Engineer: The target is a helix-turn-helix domain protein from Clostridiaceae: MAWLLLKAASRKTGHPEHRLRQWCKQKKIRFNMAGNRYIINDEWLDEDLEKMALENIKPQNNKNEYGKLRKINA

The starting minibinder is: SNLNSMKFSKAALRRLGKALLKGKSPAAATRDFYRNQVEAKGYAGSPFDDLVSAIYSQLEEVVGEEKMDDRVKDTFIDHFSKLYNQ

Computed backbone of the complex, before any changes:
Amino acid sequence: MAWLLLKAASRKTGHPEHRLRQWCKQKKIRFNMAGNRYIINDEWLDEDLEKMALENIKPQNNKNEYGKLRKINA
Amino acid sequence: SNLNSMKFSKAALRRLGKALLKGKSPAAATRDFYRNQVEAKGYAGSPFDDLVSAIYSQLEEVVGEEKMDDRVKDTFIDHFSKLYNQ
């Protein structure tokens, strides 16, 4: 069981580090802090990403993503 | 990812990095960077993830990886995402 910096978690999962950080802030991925750096438990990361994937099948979705949903002005 | 084709001015990156590190008007510095580098160079239509990854990579080259911690990156992306989404 290892604690990964976001760059290492990004390399492992293929998700950009800013995306992983956003998910930590949204409490979708468990994390801790090492000073001013996010650290993510390697095994919990896999579990949390799996849980998020299963939630995409359910009727409630998280729409609070950077970039895409806010490009459209009212 | 189109990271190699997006180039930002080193002077603009240094100005942005200085504001983020010092905490001095980071919202204004991010807005200036977005207007003068992203919009002015025609990059505003690029995918958000590509823009952020290119900006982080080039900031790290100018400022140093050790100074580009997650506090600095959070400050930038909190302001940048609002500009991108407006």

Analyst: All structures and effects on binding here come from computational prediction, not laboratory measurement.

Engineer: Take S46->V + F48->L. The binder's S46, in a loop, has no steady target contact, while F48 in helix 3 rests on target Y66 and G67. Does the variant bind more tightly?

Analyst: Yes, it is predicted to, and it becomes the baseline. Neither new residue holds a steady contact, though binder D74 now leans on target K25 and Y38 and loses its salt bridge to R21. The contacts leave the gain unexplained.

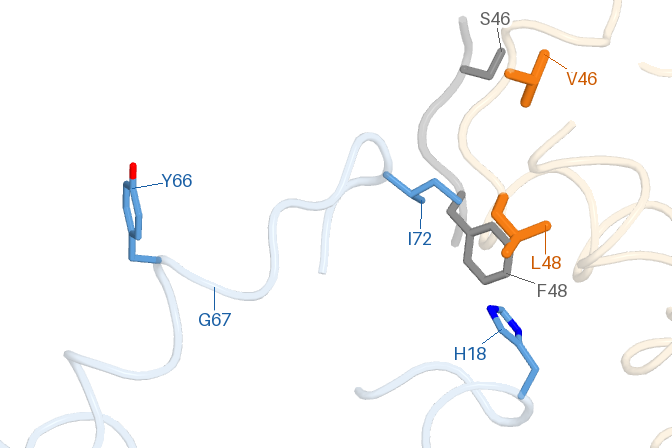
S46->V + F48->L with target H18, Y66, G67 and I72; old side chains are gray, new ones orange and target residues blue. Throughout, dashed lines are the polar contacts of just the one model drawn; the discussion ignores those that don't recur across predictions.

Engineer: Binder K73, in helix 4, forms a salt bridge with target E17 and lies against R21. Does K73->Y cost us anything?

Analyst: Yes, predicted binding drops, so K73 stays. Tyrosine still lies against R21, but the salt bridge goes and the pose shifts. The positive charge facing E17 probably matters.

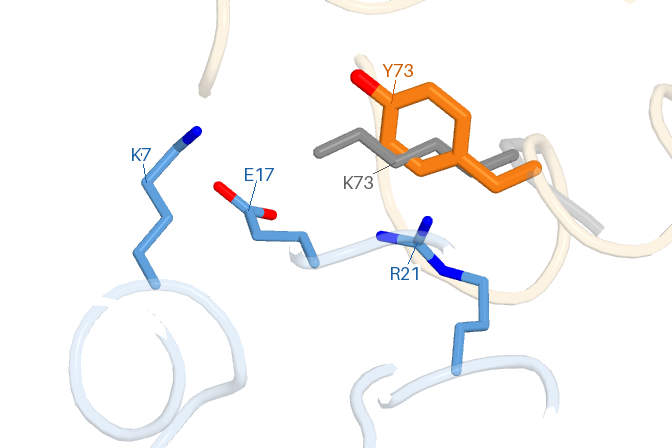
K73->Y with target K7, E17 and R21.

Engineer: S53 in helix 3 only grazes target H18. How does S53->D affect recognition?

Analyst: Recognition suffers in the prediction, and we keep serine. The aspartate also just grazes H18, so in this setting it may bring a charge to the interface without finding a partner.

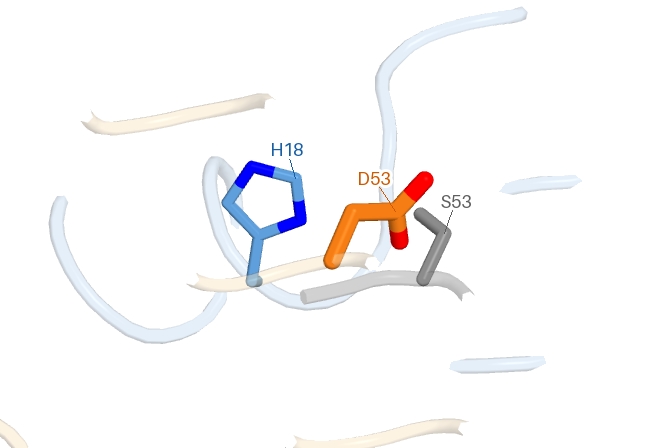
S53->D with target H18.

Engineer: S81 in helix 4 has no steady hold on the target. Does S81->E bind more tightly than the baseline?

Analyst: No, less tightly by prediction, so it is set aside. Glutamate does hydrogen-bond to target Q22, while binder D74 trades packing on Y38 for a salt bridge with R21. A new hydrogen bond does not guarantee a gain.

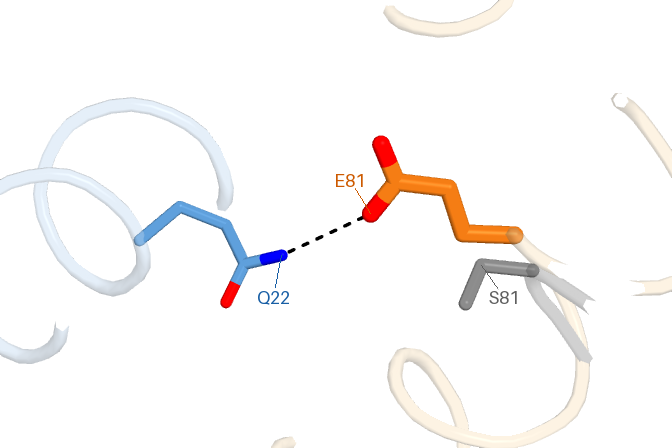
S81->E with target Q22.

Engineer: V52 and Y56 in helix 3 both sit against target H18, and N85 has no stable contact. Is there a cost to V52->I + Y56->L + N85->Q?

Analyst: No, computed binding holds about level, and the baseline stands. I52 still meets H18, L56 brushes target R21, and Q85 stays free. The pose shifts, but similar aliphatic packing at 52 seems tolerated.

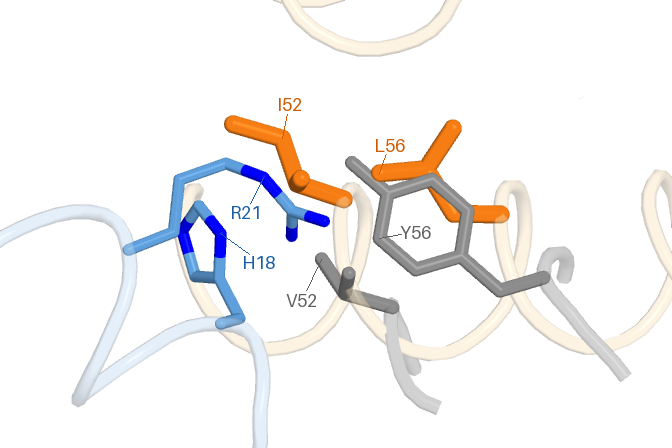
V52->I + Y56->L with target H18 and R21.

Engineer: What does Y56->F + I77->G + S81->E do to recognition? Y56 rests on target H18, I77 in helix 4 skims Q22 and K25, and S81 has no steady partner.

Analyst: Predicted recognition improves greatly, and all three mutations enter the baseline. E81 now hydrogen-bonds to both target H18 and Q22, while F56 and G77 make only faint contact. Since S81->E alone did worse, removing bulk at 77, one helical turn away, may let the glutamate settle against H18. Neither that mutation nor Y56->F is isolated, so the credit is shared.

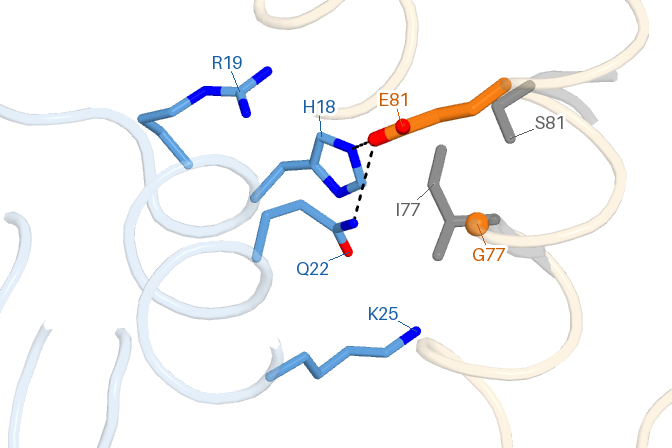
I77->G + S81->E with target H18, R19, Q22 and K25.

Engineer: On this baseline, S53 lightly touches target P16. Does S53->D bind more tightly here?

Analyst: Yes, the prediction is tighter, and D53 is carried forward. It packs against target E17 and hydrogen-bonds to the backbone of E17 and H18. Backbone NH groups at the start of a helix are good partners for a carboxylate. The same mutation hurt earlier, so the intervening changes probably bring it within reach.

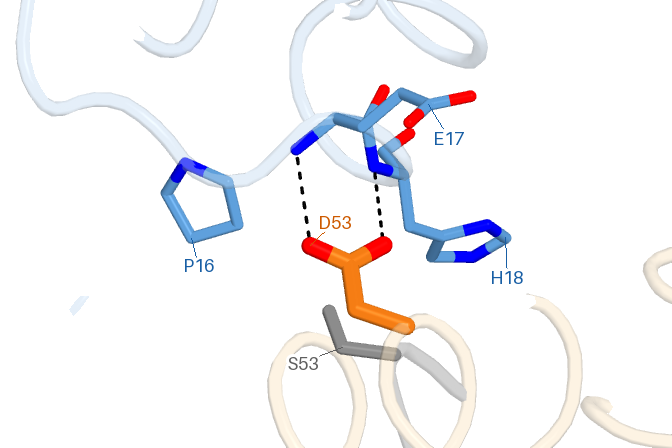
S53->D with target P16, E17 and H18.

Engineer: F56 now just brushes target R21. Do we lose anything with F56->N?

Analyst: No, expected binding is about the same, and F56 stays. Asparagine brushes R21 too, which suggests the ring contributes little at this interface.

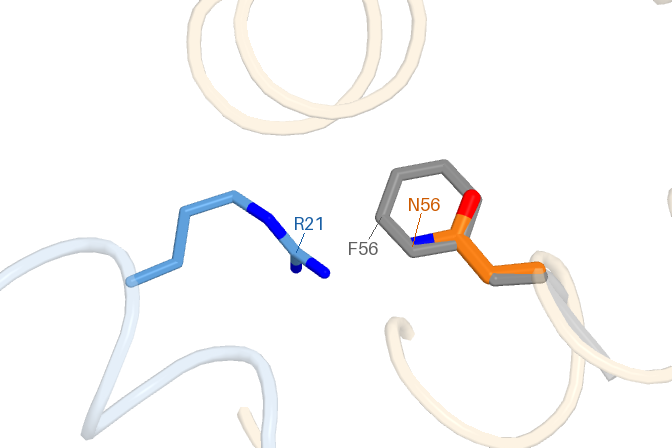
F56->N with target R21.

Engineer: D49 in helix 3 rests on target P16 and forms a salt bridge with R19. Binder D69, in a loop, hydrogen-bonds to target N36 and packs against N36 and R37. How is recognition with D49->E + D69->Y?

Analyst: Far poorer in the prediction, so both aspartates stay. The new residues still pack, but the R19 salt bridge and N36 hydrogen bond vanish, as does binder D74's bridge to K25. Glutamate keeps the charge at 49, so reach may matter, though either mutation could be responsible.

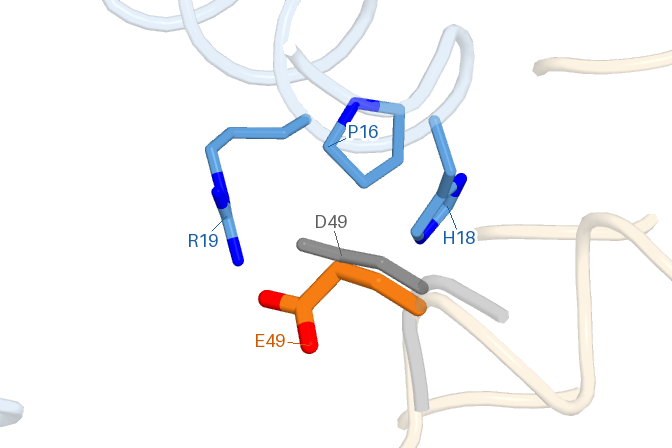
D49->E with target P16, H18 and R19.

Engineer: F56 skims target R21. The binder's loop residues E65 and E66 make backbone hydrogen bonds with target R37, and E65 also lies against K7. Is F56->Y + E65->D + E66->D tighter?

Analyst: No, it is predicted to bind much less tightly, and is dropped. Y56 makes only light contact, and D66 keeps its bond. D65 gains a salt bridge with K7 but loses the R37 bond. The loop's fit may outweigh an extra charge pair, although the three effects cannot be separated.

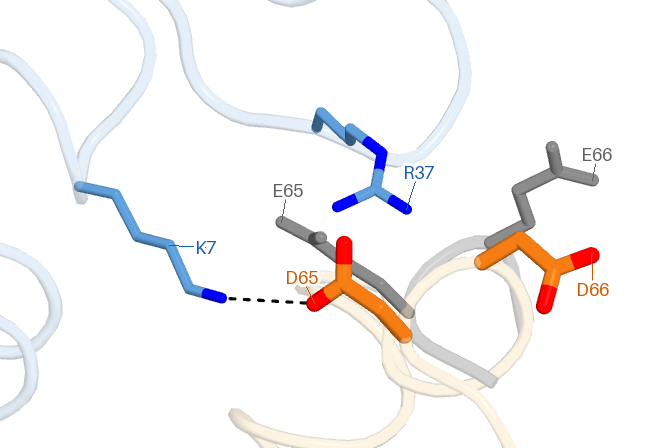
E65->D + E66->D with target K7 and R37.

Engineer: Does D49->N + D69->A cost us binding? These are the aspartates that pair with target R19 and N36.

Analyst: Yes, a great deal of predicted binding, and the baseline is unchanged. N49 keeps its packing but has no charge for R19. A69 touches N36 without a hydrogen bond and leaves R37. Both paired replacements lose the same polar links, suggesting that at least one of these aspartates is important.

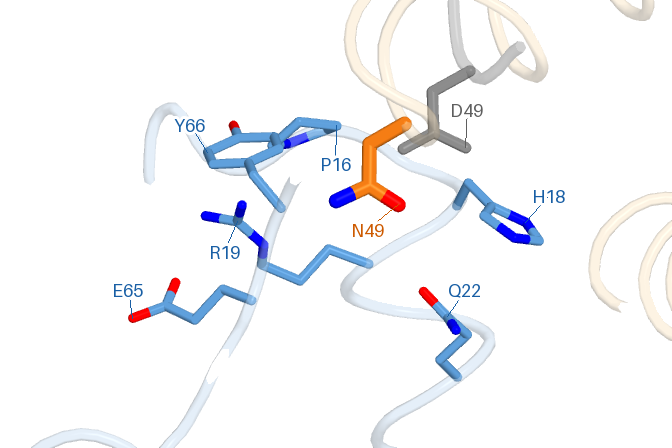
D49->N with the target's P16, H18, R19, Q22, E65 and Y66.

Engineer: In helix 3, L48 grazes target H18 and V52 sits against it. What happens to recognition with L48->A + V52->W?

Analyst: Modelled recognition falls sharply, so neither is kept. A48 loses touch. W52 still meets H18, but binder D53 loses its packing and backbone bond with target E17. With isoleucine tolerated earlier, tryptophan may simply be too bulky, though A48 could contribute.

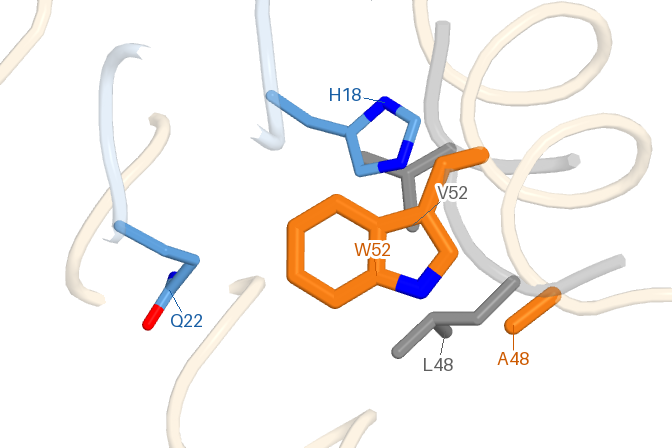
L48->A + V52->W with target H18 and Q22.

Engineer: D70 in helix 4 forms a salt bridge with target R21, pairs backbone to backbone with N36, packs on R37 and Y38, and hydrogen-bonds to the Y38 backbone. Does D70->E bind more tightly?

Analyst: No, far less tightly by prediction, and D70 stays. Glutamate keeps the salt bridge and N36 pairing but loses the Y38 backbone bond. Binder E66, D69 and R71 also lose contacts with target R37 or N36. One extra methylene seems enough to disturb this close fit.

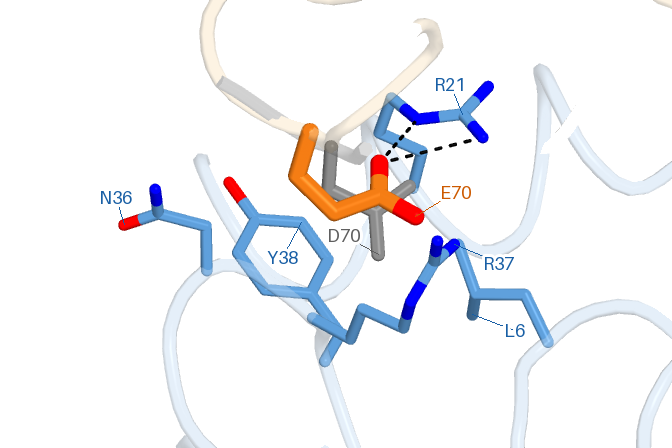
D70->E with target L6, R21, N36, R37 and Y38.

Engineer: A54 has no steady contact, K73 pairs with target E17, and G77 skims H18. Is there a price for A54->S + K73->M + G77->A?

Analyst: Yes, computed binding weakens, and all three are discarded. S54 stays free and A77 skims H18. M73 rests on target R21 without the E17 bridge, and binder E81 loses its bond to Q22. Either the missing charge or the added methyl at 77 could be involved.

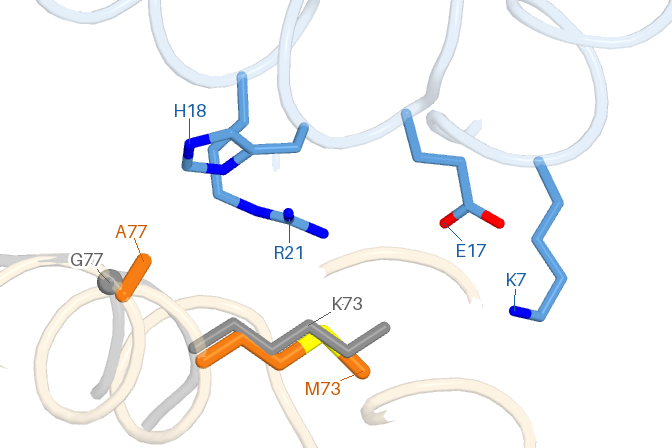
K73->M + G77->A with target K7, E17, H18 and R21.

Engineer: And recognition with K73->V alone? Besides bridging to target E17, that lysine lies near the positive K7 and R21.

Analyst: It is predicted to suffer badly, so lysine stays. Valine touches R21 but cannot pair with E17, and binder E66 and D74 lose their links to R37 and K25. Every variant with an uncharged residue here does worse, so the bridge apparently outweighs the nearby repulsion.

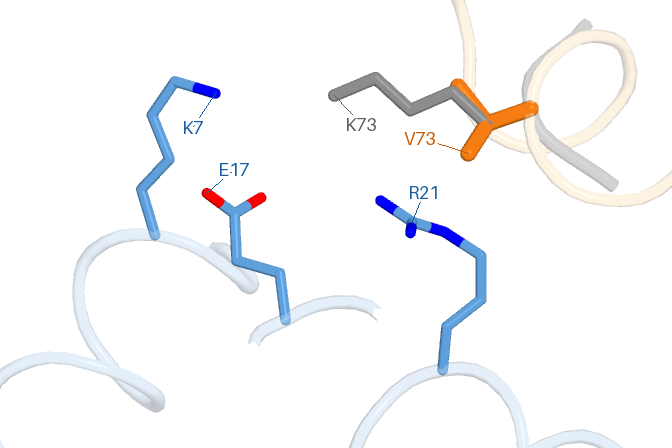
K73->V with target K7, E17 and R21.

Engineer: E60 in helix 3 forms a salt bridge with target K7, and R71 in helix 4 leans on N36. Does E60->K + R71->Y bind more tightly?

Analyst: No, predicted binding is far weaker, and the baseline stands. The complex cannot be placed with confidence, so new contacts are unknown. A lysine facing K7 would plausibly repel, but the tyrosine may share the blame.

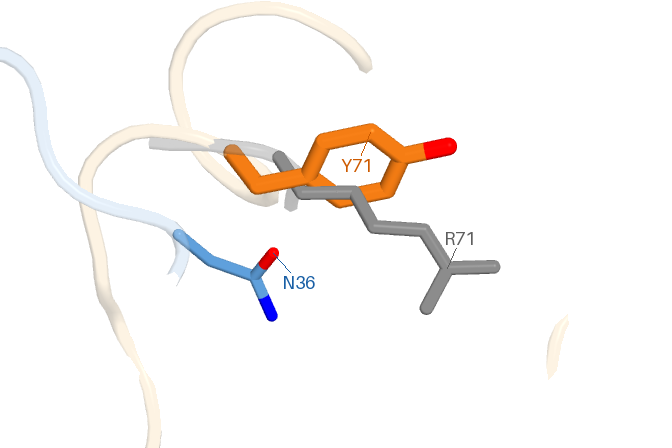
R71->Y with target N36, the variant overlaid on the baseline's pose.

Engineer: Which design is best overall?

Analyst: The one from round seven, carrying S46->V + F48->L + S53->D + Y56->F + I77->G + S81->E. Its predicted binding is far better than the start's, with a confidently modelled interface: SNLNSMKFSKAALRRLGKALLKGKSPAAATRDFYRNQVEAKGYAGVPLDDLVDAIFSQLEEVVGEEKMDDRVKDTFGDHFEKLYNQ

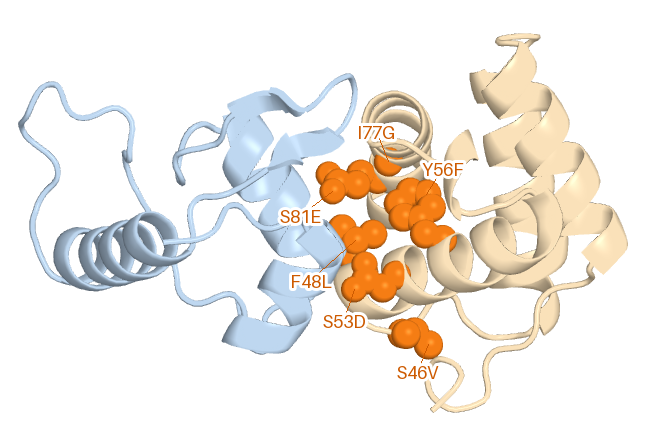
The whole final complex, with the target pale blue, the binder pale orange and side chains that differ from the start as orange spheres.

Engineer: So what does this target want from a binder?

Analyst: The predictions favor carboxylates of the proper length on a largely positive surface. The clearest single-mutation evidence is for binder D70 against target R21 and the Y38 backbone, K73 opposite E17, and D53 on the E17 and H18 backbone, provided its surroundings let it reach.

Combined mutations also support binder D49 facing target R19, E60 facing K7, and E65, E66 and D69 along N36 and R37. Binder D74 and D78 pair with K25 but go untested. E81, bonding to target H18 and Q22, is favored in company with G77 and F56. Binder position 52 suits a modest aliphatic side chain against H18, and 56 looks fairly tolerant.

The predictions argue against lengthening D70 or removing the charge at 73 and, less certainly, against bulk at 52, shorter acids at 65 and 66, replacing D49 and D69, or a positive charge facing target K7.